# Side-chain swaps in a nanobody against a Roseibium DUF3280 protein

The nanobody covered a surface of the Roseibium DUF3280 domain-containing protein made up of a helical stretch, nearby strands and loops. All structures and binding outcomes described here came from computation, and none was measured.

Target sequence: MRGFIAALTSIAMMSAASAEGLRHGAKVAFLGLGFVDMSTEGAYNGVRADETERLALVERLVEQRFLDEGLMLVDLAPIENKLANIANPGQCYGCDIRFGQTLGADYAVAGSVHKISNLIVSMNLSVKDVRTGEILRAMAVDVRSNTDTSWRRGMTYILKNGVFRD

Starting nanobody: QVKLEESGGGLVQAGGSLRLSCAASGSTLSSYFMGWFRQAPGKEREFVADIEWSTGTTYYADSVKGRFTIYRDNYKNTVYLQMNSLKPEDTAVYYCNAHDEDTFQDYWGQGTQVTVSS

Folding the sequences together gives this model.
């Protein structure tokens, strides 16, 4: 009876465990959220100070949820200058995997907020395996206003139902 | 499916008051936020206020804080928006919104006109 039956059971359990969550104690490189302003208002007026603060608020919400789930956030200092030149770490032609490798992370996490208008804002977050480049978790939602409350609710939904689903 | 029925709009002089009502039917509201958005002519629909049904916690747009009060009646499945110290800038169609946190779906009322004359 060998290892064959145990191996089949282990494979099934590994699949179920992978579907249930990220590895406890794993190192996460959270590269932040890009802000992509596609609105007529943004083209005319630029990025508002409240939107910059709101992005930081949502980034902190993501960081806190990963910590609450028992993962470790790696220090971004080694890539800080390079990351500062990336407008959208959620869509950067593989820079997230390369940064994750440089930082010794197990997962690379990034996303973006797309302002379509003050009524329609889309946001997404993804978790990738740094070793394989595989997307392990990803979700996008649309929210119905450009407010602190609306952005917080959207990312909370992504974290609960897309990243840390039971 | 939630159905929303708004009432209470109208014409009022600046400095006056109105109360909007929105009755929900067809679902329990325990996972919902309910409230209002508004849309002035030529502008995008914007958030005004909402209330988390299960807790009663309220949220307001900065432009209405201190003037508008949102509250609910659990027995009537109705949310109210008390609008005081109205300004011409508050002139808009006000839409009731029900947002279900469990499905991330939104339901909208037909809208009620509020007109504030100077």
């Amino acid at each position: 009876m060998r290892g064959f039956i145990a191996a089949l059971t282990s494979i099934a359990m590994m699949s179920a465990a992978s579907a249930e969550g990220l590895r406890h104690g794993a190192k996460v490189a959270f590269l932040g959220l890009g802000f992509v302003d596609m609105s007529t208002e943004g083209a005319y007026n630029g990025v508002r100070a409240d939107e910059t603060e709101r992005l930081a608020l949502v980034e902190r919400l993501v960081e806190q949820r990963f910590l609450d789930e028992g993962l470790m956030l790696v220090d971004l200092a080694p890539i800080e200058n390079k990351l500062a030149n990336i407008a959208n770490p959620g869509q950067c032609y593989g820079c997230d995997i390369r940064f994750g490798q440089t930082l010794g992370a197990d997962y690379a996490v990034a996303g973006s907020v797309h302002k379509i208008s003050n009524l329609i804002v889309s946001m997404n977050l993804s978790v990738k395996d740094v070793r394989t480049g595989e997307i392990l978790r990803a979700m996008a939602v649309d929210v119905r206003s450009n407010t602190d409350t609306s952005w917080r609710r959207g990312m909370t939904y992504i974290l609960k139902n897309g990243v840390f689903r039971d | 499916q939630v159905k929303l029925e708004e009432s209470g709009g109208g014409l009022v002089q600046a400095g006056g008051s109105l109360r909007l009502s929105c009755a929900a039917s067809g679902s329990t509201l325990s996972s919902y936020f309910m409230g209002w958005f508004r849309q002035a002519p030529g502008k995008e629909r914007e958030f005004v206020a909402d209330i988390e049904w299960s807790t009663g916690t309220t949220y307001y747009a900065d432009s209405v804080k201190g003037r508008f009060t949102i509250y609910r009646d659990n027995y009537k499945n109705t949310v109210y928006l008390q609008m005081n110290s109205l300004k011409p800038e508050d002139t808009a169609v006000y839409y009731c919104n029900a947002h279900d946190e469990d499905t991330f779906q939104d339901y909208w009322g037909q809208g009620t006109q509020v007109t504030v004359s100077s």

Residues are numbered sequentially along each chain, without an antibody scheme. Each variant was built from the working design, the best nanobody up to that point.

## 1. D50K

Binder D50, in CDR2, formed a salt bridge with target R153. Against the working design, D50K likely lost on binding and was dropped. No reliable pose emerged, plausibly because lysine placed a positive charge opposite the arginine.

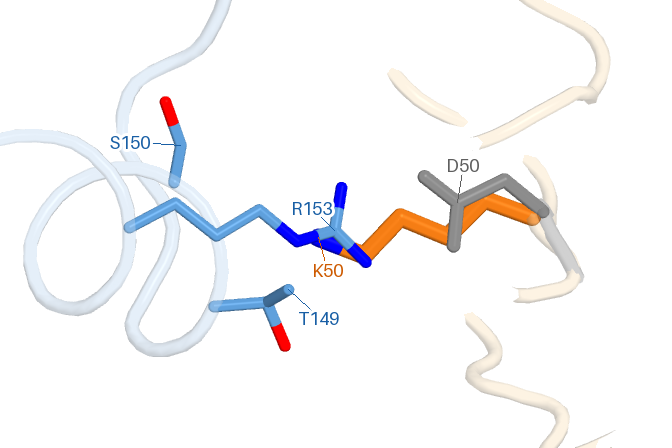
D50K on the earlier pose, with the old side chain gray, the new one orange and target T149, S150 and R153 blue. Each close-up shows one of several predicted models, with close polar atoms joined by dashes; the text follows the consensus of the predictions, so the two can differ.

## 2. F33N

Binder F33, in CDR1, lay against target R153. With F33N, predicted affinity held, and the working design stayed unchanged. The pose shifted: N33 met target R144, binder F37 and F47 reached target I120, and binder E44 left target N118. These gains and losses may have offset each other.

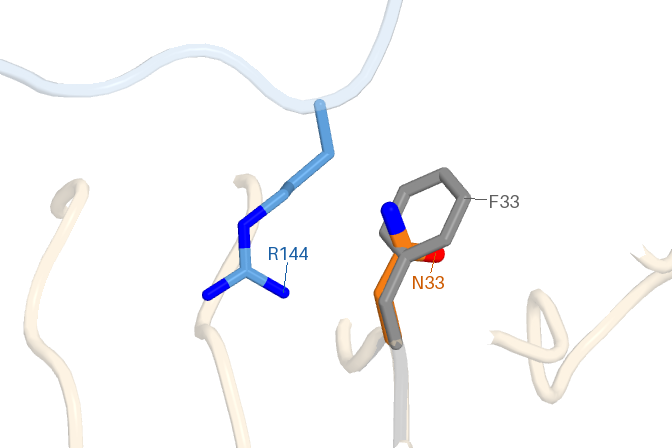
F33N beside target R144, with the old binder laid onto the new pose.

## 3. H99L

Binder H99, in CDR3, had no steady target contact. The H99L variant was predicted to bind far better and became the working design. L99 also lacked a steady partner, but binder framework residue E44 gained hydrogen bonds to target S117 and the L119 backbone, and rested against L119. The effect seemed indirect, perhaps arising from how CDR3 settled.

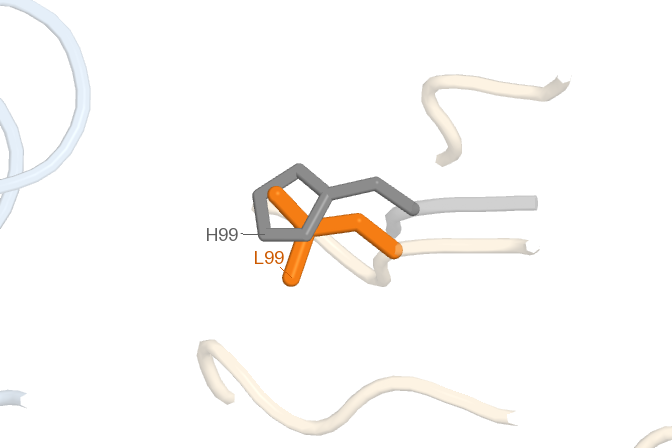
H99L, with no target residue near enough to draw.

## 4. D106N

Binder D106, in CDR3, lay against target R144 and formed a salt bridge with it. D106N likely lost heavily on binding and was discarded. The variant could not be placed reliably. Because asparagine is similar in size but neutral, the charge probably mattered.

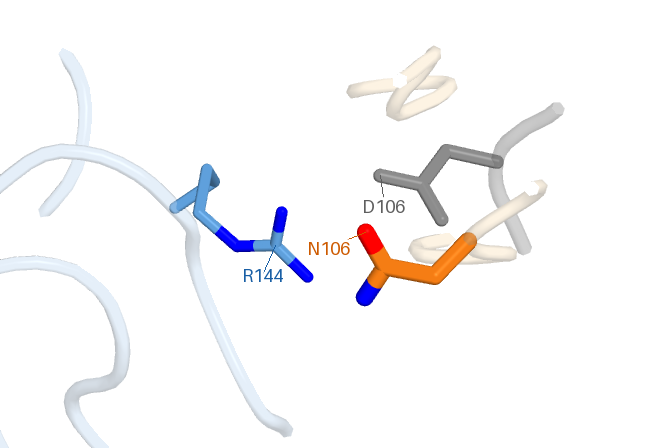
D106N beside target R144.

## 5. F104V

Binder F104, in CDR3, nestled between target strand residues V141 and V143 and helix residues R153, G154 and Y157. With F104V, predicted affinity fell sharply, so phenylalanine stayed. No dependable pose was found; valine was probably too short to span this largely nonpolar patch.

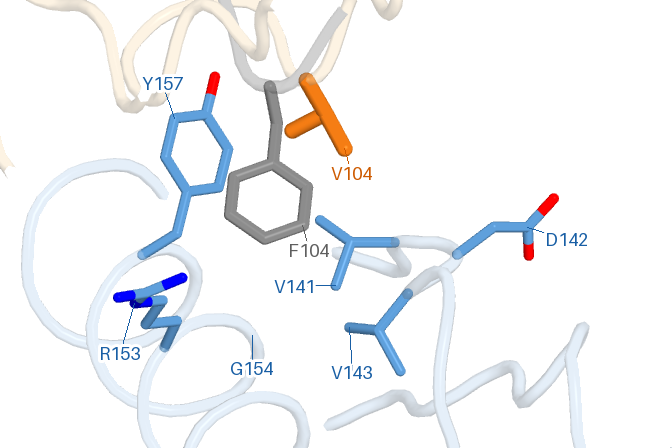
F104V on the earlier pose, with target V141, V143, R153, G154 and Y157.

## 6. N97Y

Binder N97, in CDR3, made no consistent target contact. The N97Y variant was predicted to bind better and was carried forward. Y97 leaned on target R144, plausibly offering a broad ring to the flat end of the arginine. Binder D102 gained a salt bridge with target K160, while binder E44 and D106 lost some packing.

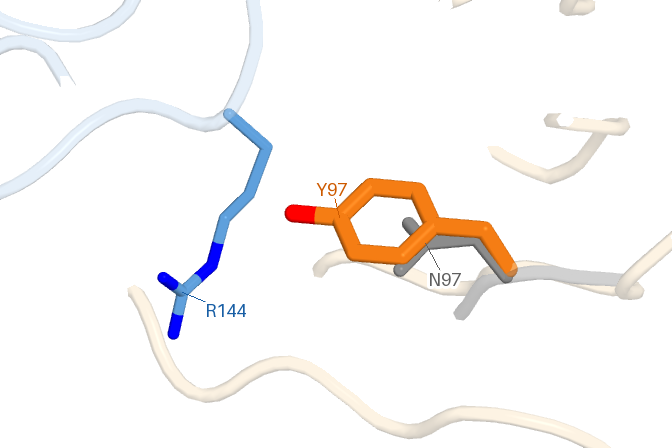
N97Y beside target R144.

## 7. F104Y+D106P

Binder F104 occupied the target's strand–helix patch, and binder D106 paired with target R144. Together, the swaps likely lost on binding by a wide margin and were dropped. No credible pose remained. A buried hydroxyl, the missing charge or a proline-constrained backbone could each have contributed.

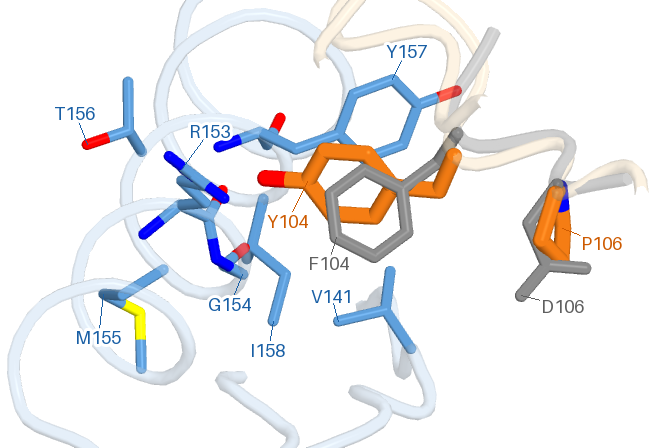
F104Y+D106P on the earlier pose, with target residues including V141, R153, G154 and Y157.

## 8. Y97W

Binder Y97 rested on target R144. With Y97W, predicted affinity held, and tyrosine was retained. W97 kept that contact, suggesting that either ring could serve. Binder D106 regained packing against target R144, while binder D102 lost its salt bridge with target K160.

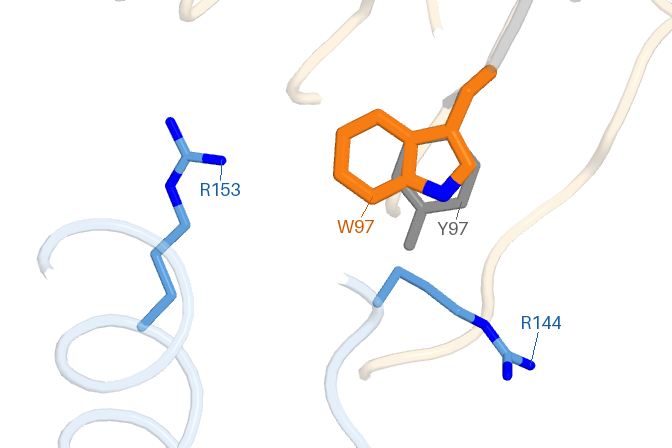
Y97W with target R144 and R153.

## 9. Y97F

This swap removed the hydroxyl from binder Y97, the neighbor of target R144. The variant was predicted to bind far worse and was set aside. It had no reliable pose. Tyrosine, tryptophan and the original asparagine all carry a polar group that phenylalanine lacks, which may have mattered, although no hydrogen bond to the target explained the result.

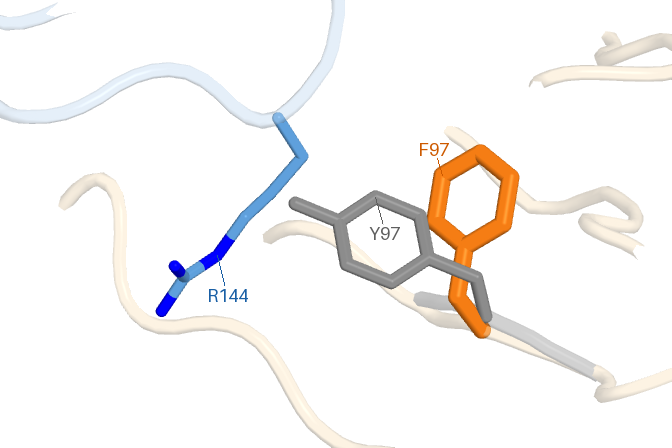
Y97F on the earlier pose, beside target R144.

## 10. T103M

Binder T103, in CDR3, hydrogen-bonded through its backbone to target Y157. Against the working design, T103M likely lost heavily on binding and was rejected. M103 only grazed Y157, and the bridge between binder D102 and target K160 disappeared. The longer, nonpolar side chain may have displaced the loop.

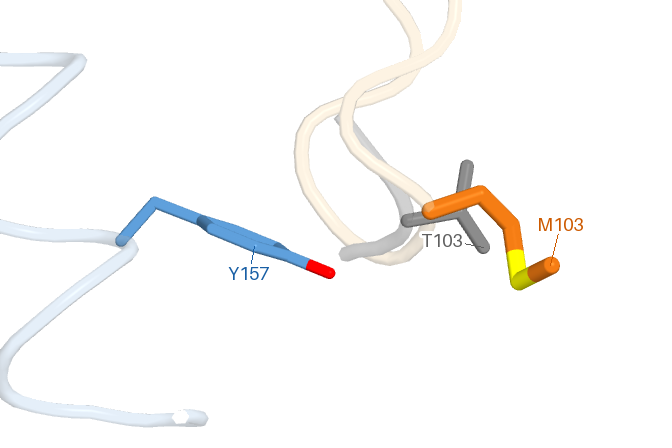
T103M beside target Y157.

## 11. F104T

Binder F104 reached from target V141 and V143 to the helix. With F104T, predicted affinity fell steeply, and the swap was dropped. The pose became uncertain, as with valine, again suggesting that a small branched side chain could not replace the ring.

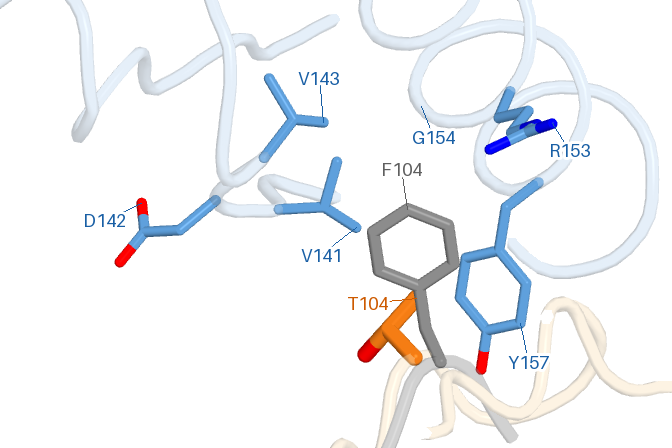
F104T on the earlier pose, with target V141, V143, R153, G154 and Y157.

## 12. D50G

Binder D50 still paired with target R153. The D50G variant was predicted to bind far worse and was discarded. No trustworthy pose emerged. Glycine may have loosened the backbone, but the missing acid was the likelier cause, being shared with D50K.

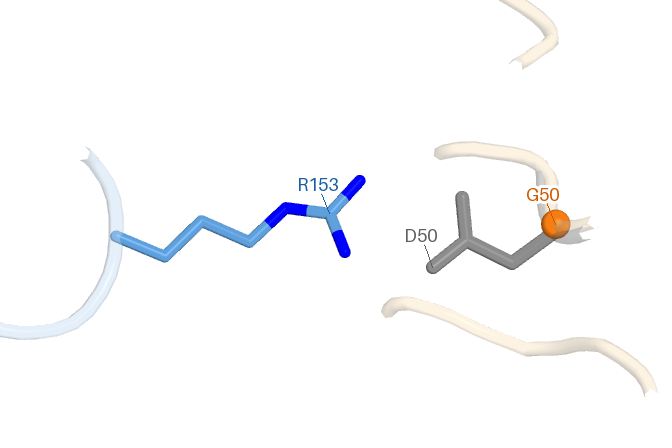
D50G on the earlier pose, beside target R153.

## 13. D102Y

Binder D102, in CDR3, formed a salt bridge with target K160. D102Y likely lost on binding by a large margin, so aspartate stayed. The variant could not be positioned with confidence. Since Y97W had lost the same bridge at no net cost, tyrosine's bulk or the loss of negative charge may have mattered more than that particular pairing.

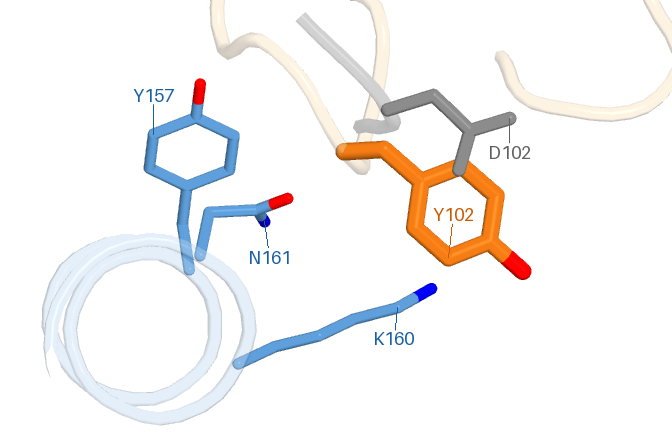
D102Y on the earlier pose, with target Y157, K160 and N161.

## 14. F33D+T103S

Binder F33 lay against target R153, and the binder's T103 backbone bonded to target Y157. With both swaps, predicted affinity rose, and the variant became the working design. D33 kept the R153 contact and added a salt bridge, while S103 preserved the backbone bond. In CDR2, binder E52 gained salt bridges with target R152 and R153, and binder Y59 hydrogen-bonded to R152. Binder E44 lost its bond to the target L119 backbone. Better charge matching was a plausible cause, but neither swap was tested alone.

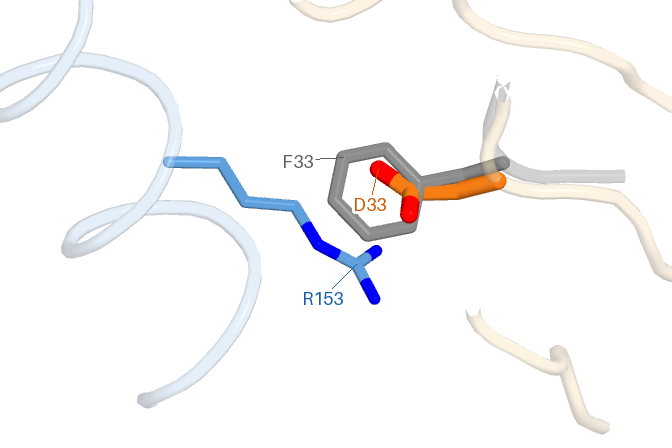
F33D beside target R153.

## 15. D102L+F104V

Binder D102 now only brushed target Y157, K160 and N161, while binder F104 still filled the strand–helix patch. The double variant was predicted to bind far worse and was dropped. It yielded no reliable pose. F104V alone had done similar damage earlier, so the contribution of D102L remained unknown.

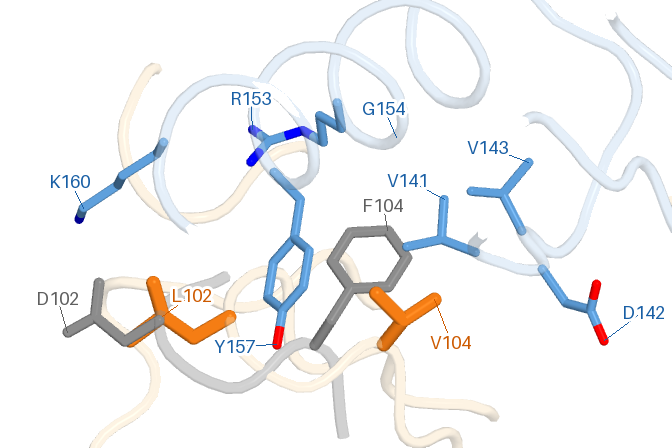
D102L+F104V with target residues including V141, V143, R153, Y157 and K160.

## The final design and the target's preferences

The best design carried F33D+N97Y+H99L+T103S. It was predicted to bind far better than the starting nanobody, with a confidently modelled interface.

Final nanobody: QVKLEESGGGLVQAGGSLRLSCAASGSTLSSYDMGWFRQAPGKEREFVADIEWSTGTTYYADSVKGRFTIYRDNYKNTVYLQMNSLKPEDTAVYYCYALDEDSFQDYWGQGTQVTVSS

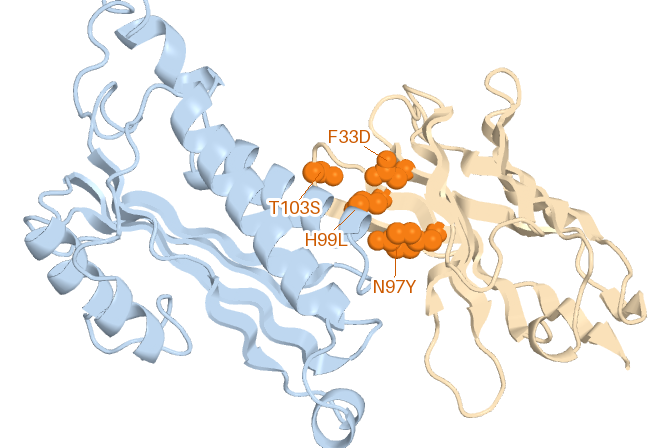
The final complex, with the target pale blue, the binder pale orange and side chains that differ from the start as orange spheres.

The predictions favored acidic side chains facing the target's arginines. Binder D33, D50, E52 and E101 surrounded target R153, with E52 also reaching target R152, and binder D106 paired with target R144. They also favored phenylalanine at binder position 104, between the target's strand and helix, and tyrosine or tryptophan at 97, against target R144. Leucine suited binder position 99 despite lacking steady contact, and small, polar serine or threonine suited 103. The binder's framework residues F37, E44, R45, F47 and W108 covered the target around L119 and R144, but were never varied.

In the binder, the predictions disfavored removing the acid at 50 or 106, shrinking F104, and placing phenylalanine at 97, tyrosine at 102 or methionine at 103.